Side-chain changes in a minibinder against FliS

Target, the bacterial flagellar secretion chaperone FliS: MTGTAYTAYNNSMIHVTDRKDKVLLMLYDGALKFVRFARIGIEEQSPKIKGENISKIMAILTELDCALDMEIGGPLAENLSSLYHYMMSRLTVANIDNDSNALDEVESLLSELRKGFEEAVNKENTEVPFYLDVEKYGIQKGFCLAV

Starting binder, 71 residues: SIELIRAILELFAKSPEEIENDPKLRQNMFELLQMAYPGLSPEEVREMMKTLSMEQLQAHAAKEFKKVMLN

Structure prediction before any mutation:
Amino acid sequence: MTGTAYTAYNNSMIHVTDRKDKVLLMLYDGALKFVRFARIGIEEQSPKIKGENISKIMAILTELDCALDMEIGGPLAENLSSLYHYMMSRLTVANIDNDSNALDEVESLLSELRKGFEEAVNKENTEVPFYLDVEKYGIQKGFCLAV
Amino acid sequence: SIELIRAILELFAKSPEEIENDPKLRQNMFELLQMAYPGLSPEEVREMMKTLSMEQLQAHAAKEFKKVMLN
């Protein structure tokens, strides 16, 4: 196999998924950074540092929630949206009560989501002919493509 | 809801062999596939799991999970 064919294949896959994948990972990483700064704001008794960083986390969670495909995703999207909203509720508690434990919970959930998404990216890259496998076992519309 | 999402994320961290050999992880995969393909009946999902390898099931589930999160 020539290097040109290999490069074209990899570039095509990277282009389609890599940009959105990178943006999502950057949002999680940004949110995690802002959680750490908000914790410093609580520790140093600075409402400004706390509030500004919590607001940034809220904005990121809003973007993540808005990015969910509720039409395709159905129950999975609903559960992810509920999780994002749960974290927003915990951030409100952190802000009002100066509750570092609420921040710790949000940090843990964001870390788990980031790790899980990264692993999903890795598993998706396993070569599996999506439409070929589905057509092989379910040409019937209701079995293979009912989403 | 938190426990459900954690169970889903665990499926992407495990190898296909680990999932295949653990009845709880296999059940979690079944439930994930039902959520990812809500138009499929439970029997259709069971047939999918009989005919595809766990590596293929993971890849399909990962692709659908990403679609939900990114679009």

The site is a largely helical surface where FliS Leu24, Leu76, Leu80, Leu113 and Phe117 offer hydrophobic contacts, while Asp21, Glu112 and Glu124 supply negative charge. The binder meets it mainly through helices 1 and 5. Every gain or loss described here, like every structure, is a computational estimate rather than a measurement. Each round is compared with the parent, the best design so far. Residues belong to the binder unless assigned to FliS.

Round 1. With Phe12→Leu + Thr51→Asn, predicted affinity decreases, and the parent is kept. In helix 1, Phe12 lies against FliS Glu119 and Ala120; leucine instead meets FliS Gly116 and makes a backbone hydrogen bond to FliS Lys123. In helix 4, Asn51 loses threonine's contact with FliS Tyr137. Either loss of packing could be responsible.

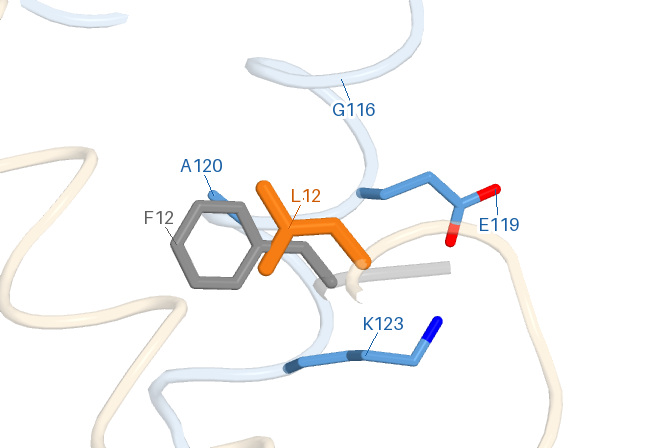
Phe12→Leu beside FliS Gly116, Glu119, Ala120 and Lys123, with the old side chain gray, the new one orange and target residues blue. Throughout, dashed lines are the polar contacts of just the one model drawn; the description keeps to bonds found in a majority of the models.

Round 2. Glu47→Gln + Leu52→Gln + Met69→Val is predicted to bind more weakly and is dropped. In helix 5, valine retains FliS Leu24 and Phe117 but lacks methionine's reach to FliS Tyr28. Polar Gln52 gives up a loop contact with FliS Tyr137, and the binder shifts. Reduced hydrophobic coverage is a plausible cause.

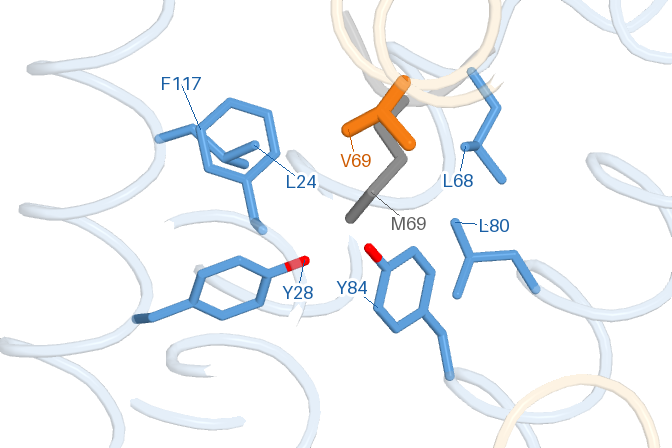
Met69→Val among FliS Leu24, Tyr28, Leu80 and Phe117.

Round 3. Leu32→Arg + Tyr37→Phe + Gln56→Met comes out behind in the prediction and is set aside. Position 56 loses FliS Val128, and none of the new side chains engages the target consistently. The binder repositions, separating Met35 from FliS Pro75 and Phe65 from FliS Leu80, although other contacts form. The effect may be partly indirect.

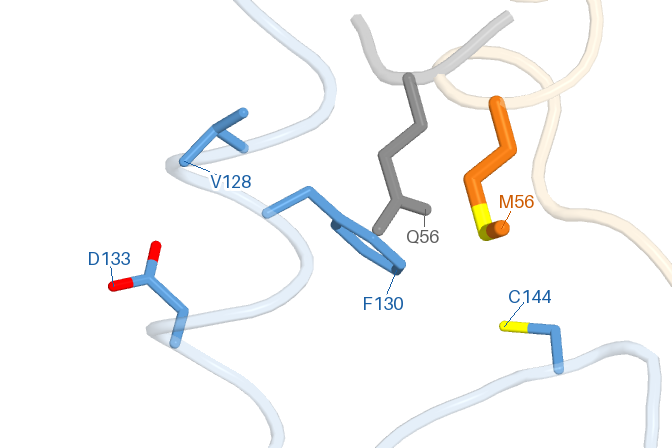
Gln56→Met near FliS Val128, Phe130 and Asp133.

Round 4. Leu4→His + Leu9→Ile is expected to reduce affinity, so the parent stays. In helix 1, position 4 only grazes FliS Asn79 with either residue. Ile9 keeps FliS Leu113 and Gly116 but loses FliS Glu112, suggesting that a side chain branched nearer the backbone fits less well here.

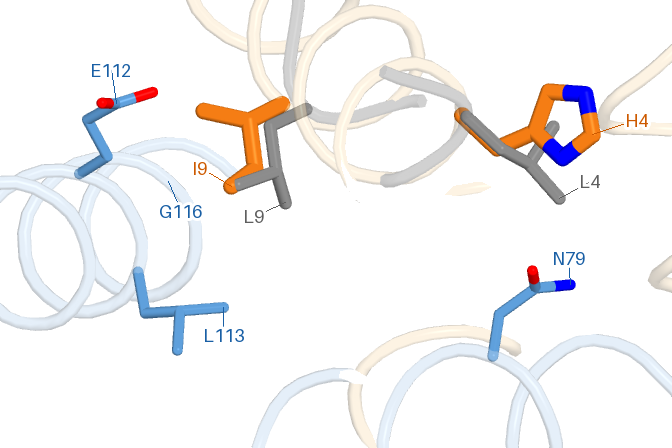
Leu4→His + Leu9→Ile with FliS Asn79, Glu112, Leu113 and Gly116.

Round 5. After Leu9→His + Ser15→Trp, the modelled interface deteriorates sharply, and both changes are discarded. The variant cannot be placed reliably on the target. Polar histidine may suit the patch at FliS Glu112, Leu113 and Gly116 poorly, though bulky Trp15, in a loop that previously just brushed FliS Lys123, could also contribute.

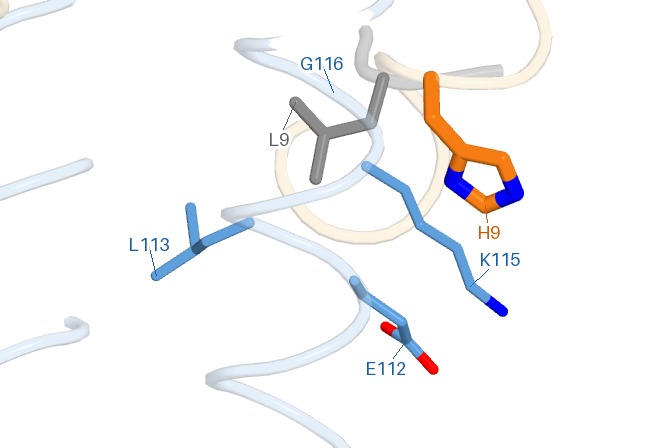
Leu9→His beside FliS Glu112, Leu113, Lys115 and Gly116.

Round 6. With Ile5→Val + Leu40→Lys, predicted affinity increases, and this variant becomes the parent. Val5 keeps FliS Asn79 and Leu83 but releases FliS Leu80, while loop residue Lys40 makes no lasting contact. Elsewhere, Ile2, Phe65 and Asn71 gain packing against FliS Leu83, Phe117 and Ala67, respectively. The smaller valine may let its neighbours settle closer, but the two changes are not tested separately.

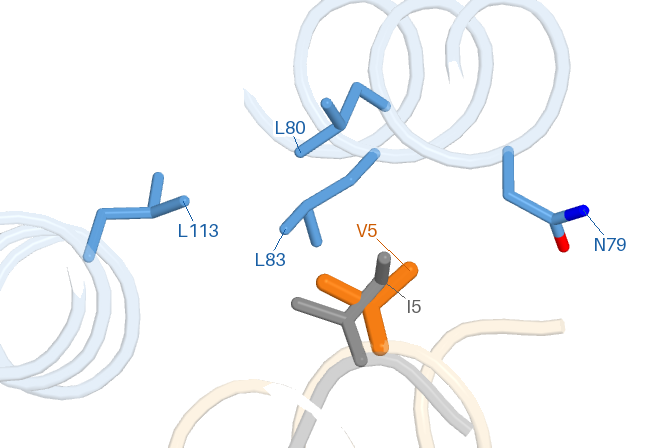
Ile5→Val among FliS Asn79, Leu80, Leu83 and Leu113.

Round 7. Lys14→Glu + Glu47→Met + Leu70→Phe is predicted to bind much more weakly and is not retained. Glu14 loses the backbone hydrogen bond to FliS Lys123 and adds negative charge near an acidic stretch of the target. In the tail, Phe70 trades FliS Phe117 for FliS Ala67, against which Asn71 stops packing. Position 47 stays off the interface, making the other changes likelier causes.

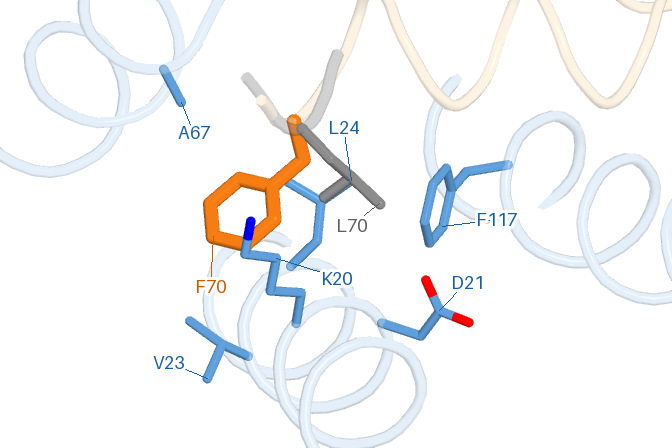
Leu70→Phe with FliS Lys20, Leu24, Ala67 and Phe117.

Round 8. Phe12→Leu + Gly39→Asp falls far behind in the prediction, leaving the parent in place. Leu12 again loses FliS Glu119 and Ala120, consistent with a preference for a broad aromatic ring. Asp39 has no stable target partner, but nearby Met35 and Pro38 lose FliS Leu76 and Pro75, respectively.

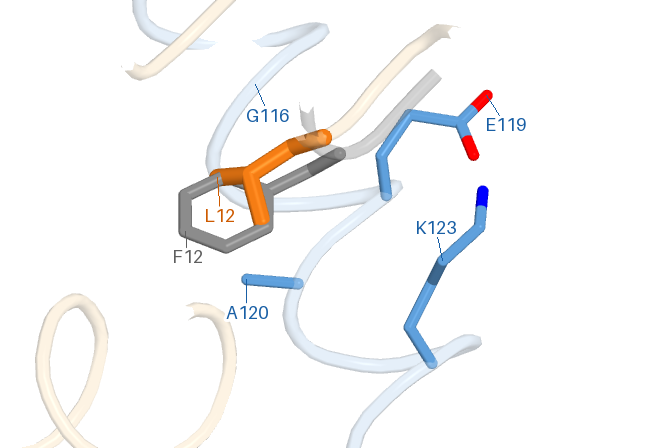
Phe12→Leu near FliS Gly116, Glu119, Ala120 and Lys123.

Round 9. For Pro38→Gln + Gln58→Met + Val68→Met, predicted affinity decreases, and the variant is dropped. Gln38 adds hydrogen bonds to the backbone of FliS Glu71 and Ile72, Met58 retains FliS Lys123, and Met68 extends to FliS Leu80. Phe65 loses FliS Phe117, but the contacts mostly grow and do not readily explain the result.

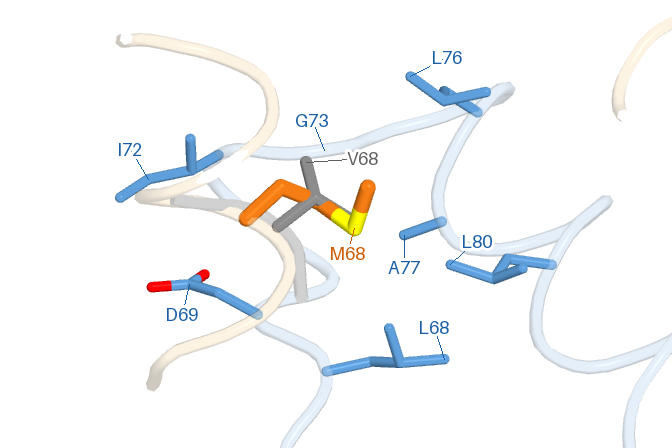
Val68→Met among FliS Asp69, Gly73, Leu76, Ala77 and Leu80.

Round 10. The modelled interface deteriorates with Met35→Gln + His60→Leu, so the parent stands. In helix 3, Met35 covers FliS Pro75 and Leu76, a nonpolar patch that glutamine only skims. Leu60 picks up FliS Leu132, but Lys14, Pro38 and Phe65 each lose an interaction. The polar amide at position 35 is a plausible liability.

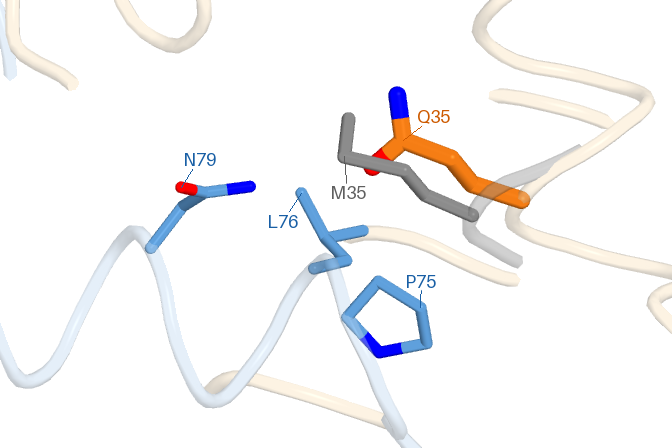
Met35→Gln beside FliS Pro75, Leu76 and Asn79.

Round 11. Ile2→Lys + Lys14→Trp + Phe65→Leu is expected to reduce affinity greatly and is discarded. No dependable binding arrangement emerges. In the parent, Ile2 rests on FliS Leu83 and Tyr86, Lys14 hydrogen-bonds to FliS Lys123, and Phe65 spans FliS Leu76, Leu80, Phe117 and Ala120. Adding charge at one hydrophobic contact while shrinking another may be costly, although no single change can be blamed.

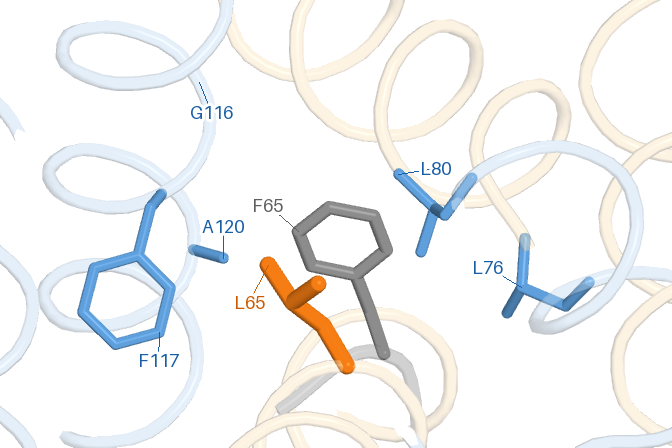
Phe65→Leu, overlaid on the parent's pose, with FliS Leu76, Leu80, Phe117 and Ala120.

Round 12. With Val5→His + Lys66→Tyr, predicted affinity decreases steeply, and the parent is kept. The variant's position on the target is uncertain. Tyrosine cannot reproduce the salt bridges from Lys66 to FliS Asp21 and Glu124, and histidine is larger and more polar than the valine against FliS Leu83. Either could disrupt the fit.

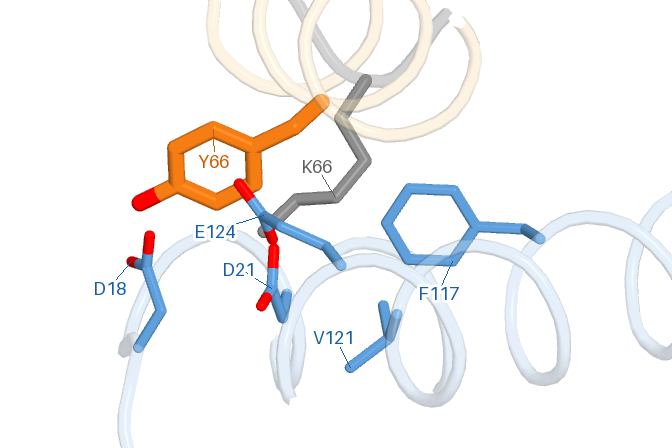
Lys66→Tyr, overlaid on the parent's pose, with FliS Asp21, Phe117, Val121 and Glu124.

Round 13. His60→Tyr + Ala62→Lys comes out far behind in the prediction and is set aside. Ala62 nestles against FliS Ala120, Lys123 and Glu124, and lysine keeps only the first. The binder shifts, and Lys14 and Gln58 also lose their interactions with FliS Lys123. Since Tyr60 remains peripheral, crowding at position 62 seems the likelier cause.

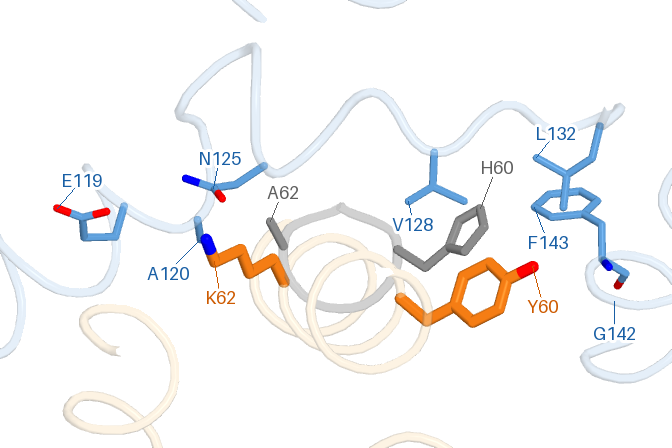
His60→Tyr + Ala62→Lys near FliS Glu119, Ala120, Val128 and Leu132.

Round 14. Gly39→Asp + His60→Leu + Glu64→Trp is predicted to bind more tightly and becomes the parent. Where Glu64 made no sustained contact, tryptophan lies against FliS Gly73 and Leu76 and hydrogen-bonds to the backbone of FliS Ile72. Leu60 meets FliS Val128, while Asp39 stays unengaged. As the binder shifts, helix 1 gains contacts with FliS Pro75, Leu76 and Leu80 and sheds others. Asp39 and Leu60 each appeared in a discarded variant, which points toward Trp64 without isolating it.

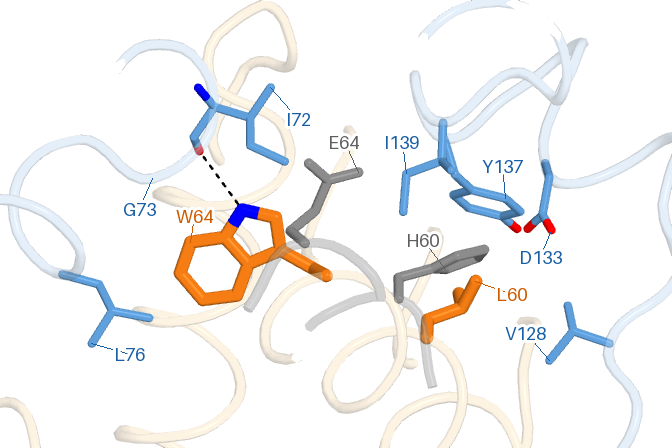
His60→Leu + Glu64→Trp with FliS Ile72, Gly73, Leu76 and Val128.

Round 15. After Leu52→Ile + Ala62→Pro + Lys67→Gln, the modelled interface deteriorates severely, and the parent stays. No trustworthy complex is obtained. Proline lacks the backbone hydrogen-bond donor a helix needs and may distort helix 5 against FliS Ala120. The parent's contacts from Leu52 to FliS Tyr137 and from Lys67 to FliS Ile72 could also suffer.

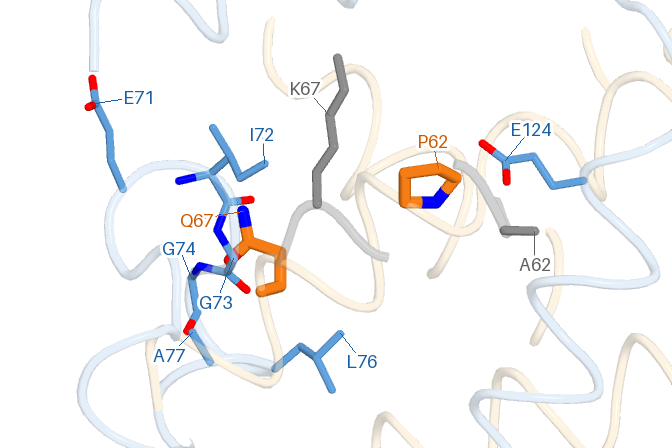
Ala62→Pro + Lys67→Gln, overlaid on the parent's pose, with FliS Ile72, Gly73, Leu76 and Glu124.

Round 16. Ala62→Tyr + Lys67→Leu is predicted to bind far more weakly and is dropped. Leu67 preserves the contact with FliS Ile72, whereas Tyr62 keeps FliS Ala120 but loses FliS Lys123 and Glu124. Phe12 also loses FliS Glu119. Lysine at position 62 gave the same pattern, suggesting that there is little room for a large side chain.

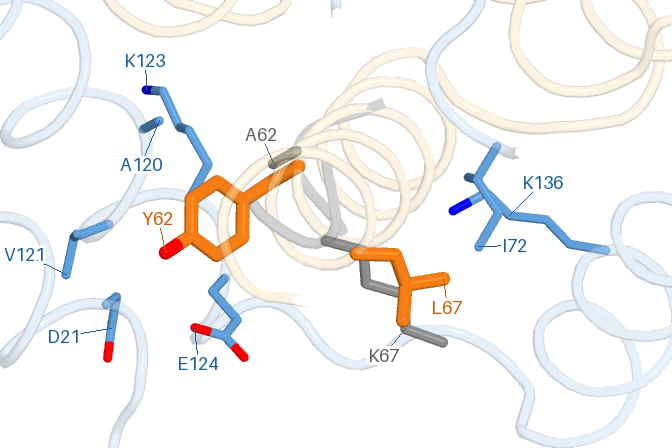
Ala62→Tyr + Lys67→Leu beside FliS Ile72, Ala120, Lys123 and Glu124.

The best design overall comes from round 14 and finishes far ahead of the start in the prediction. It carries Ile5→Val + Gly39→Asp + Leu40→Lys + His60→Leu + Glu64→Trp, and its interface is modelled with confidence.

Final binder: SIELVRAILELFAKSPEEIENDPKLRQNMFELLQMAYPDKSPEEVREMMKTLSMEQLQALAAKWFKKVMLN

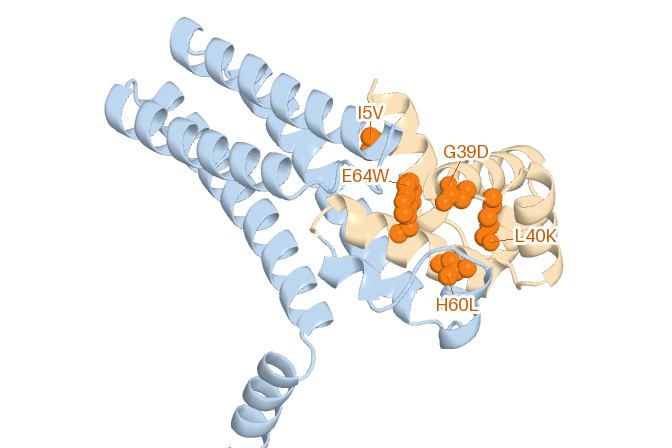
The final complex, with FliS pale blue, the binder pale orange and side chains that differ from the start as orange spheres.

The predictions favor a binder whose helix 5 covers the hydrophobic surface of FliS. Aromatic Trp64 and Phe65 meet FliS Leu76, Phe65 also reaches FliS Phe117, and the long, flexible Met69 extends to FliS Leu24 and Tyr28. Helix 1 contributes compact Val5, aliphatic Leu9 and aromatic Phe12, while nonpolar Met35, Leu52, Leu60 and Leu70 cover adjoining patches. Positive charges at Arg6, Lys63 and Lys66 pair with acidic target residues, and Val68 and Asn71 bond backbone to backbone with FliS Asp69 and Ala67.

The predictions disfavor bulk or proline at position 62, smaller side chains at 12, 65 and 69, polar replacements at 5, 9 and 35, and loss of the charge at 66. Because every round combines changes, each of these single-position preferences remains an inference.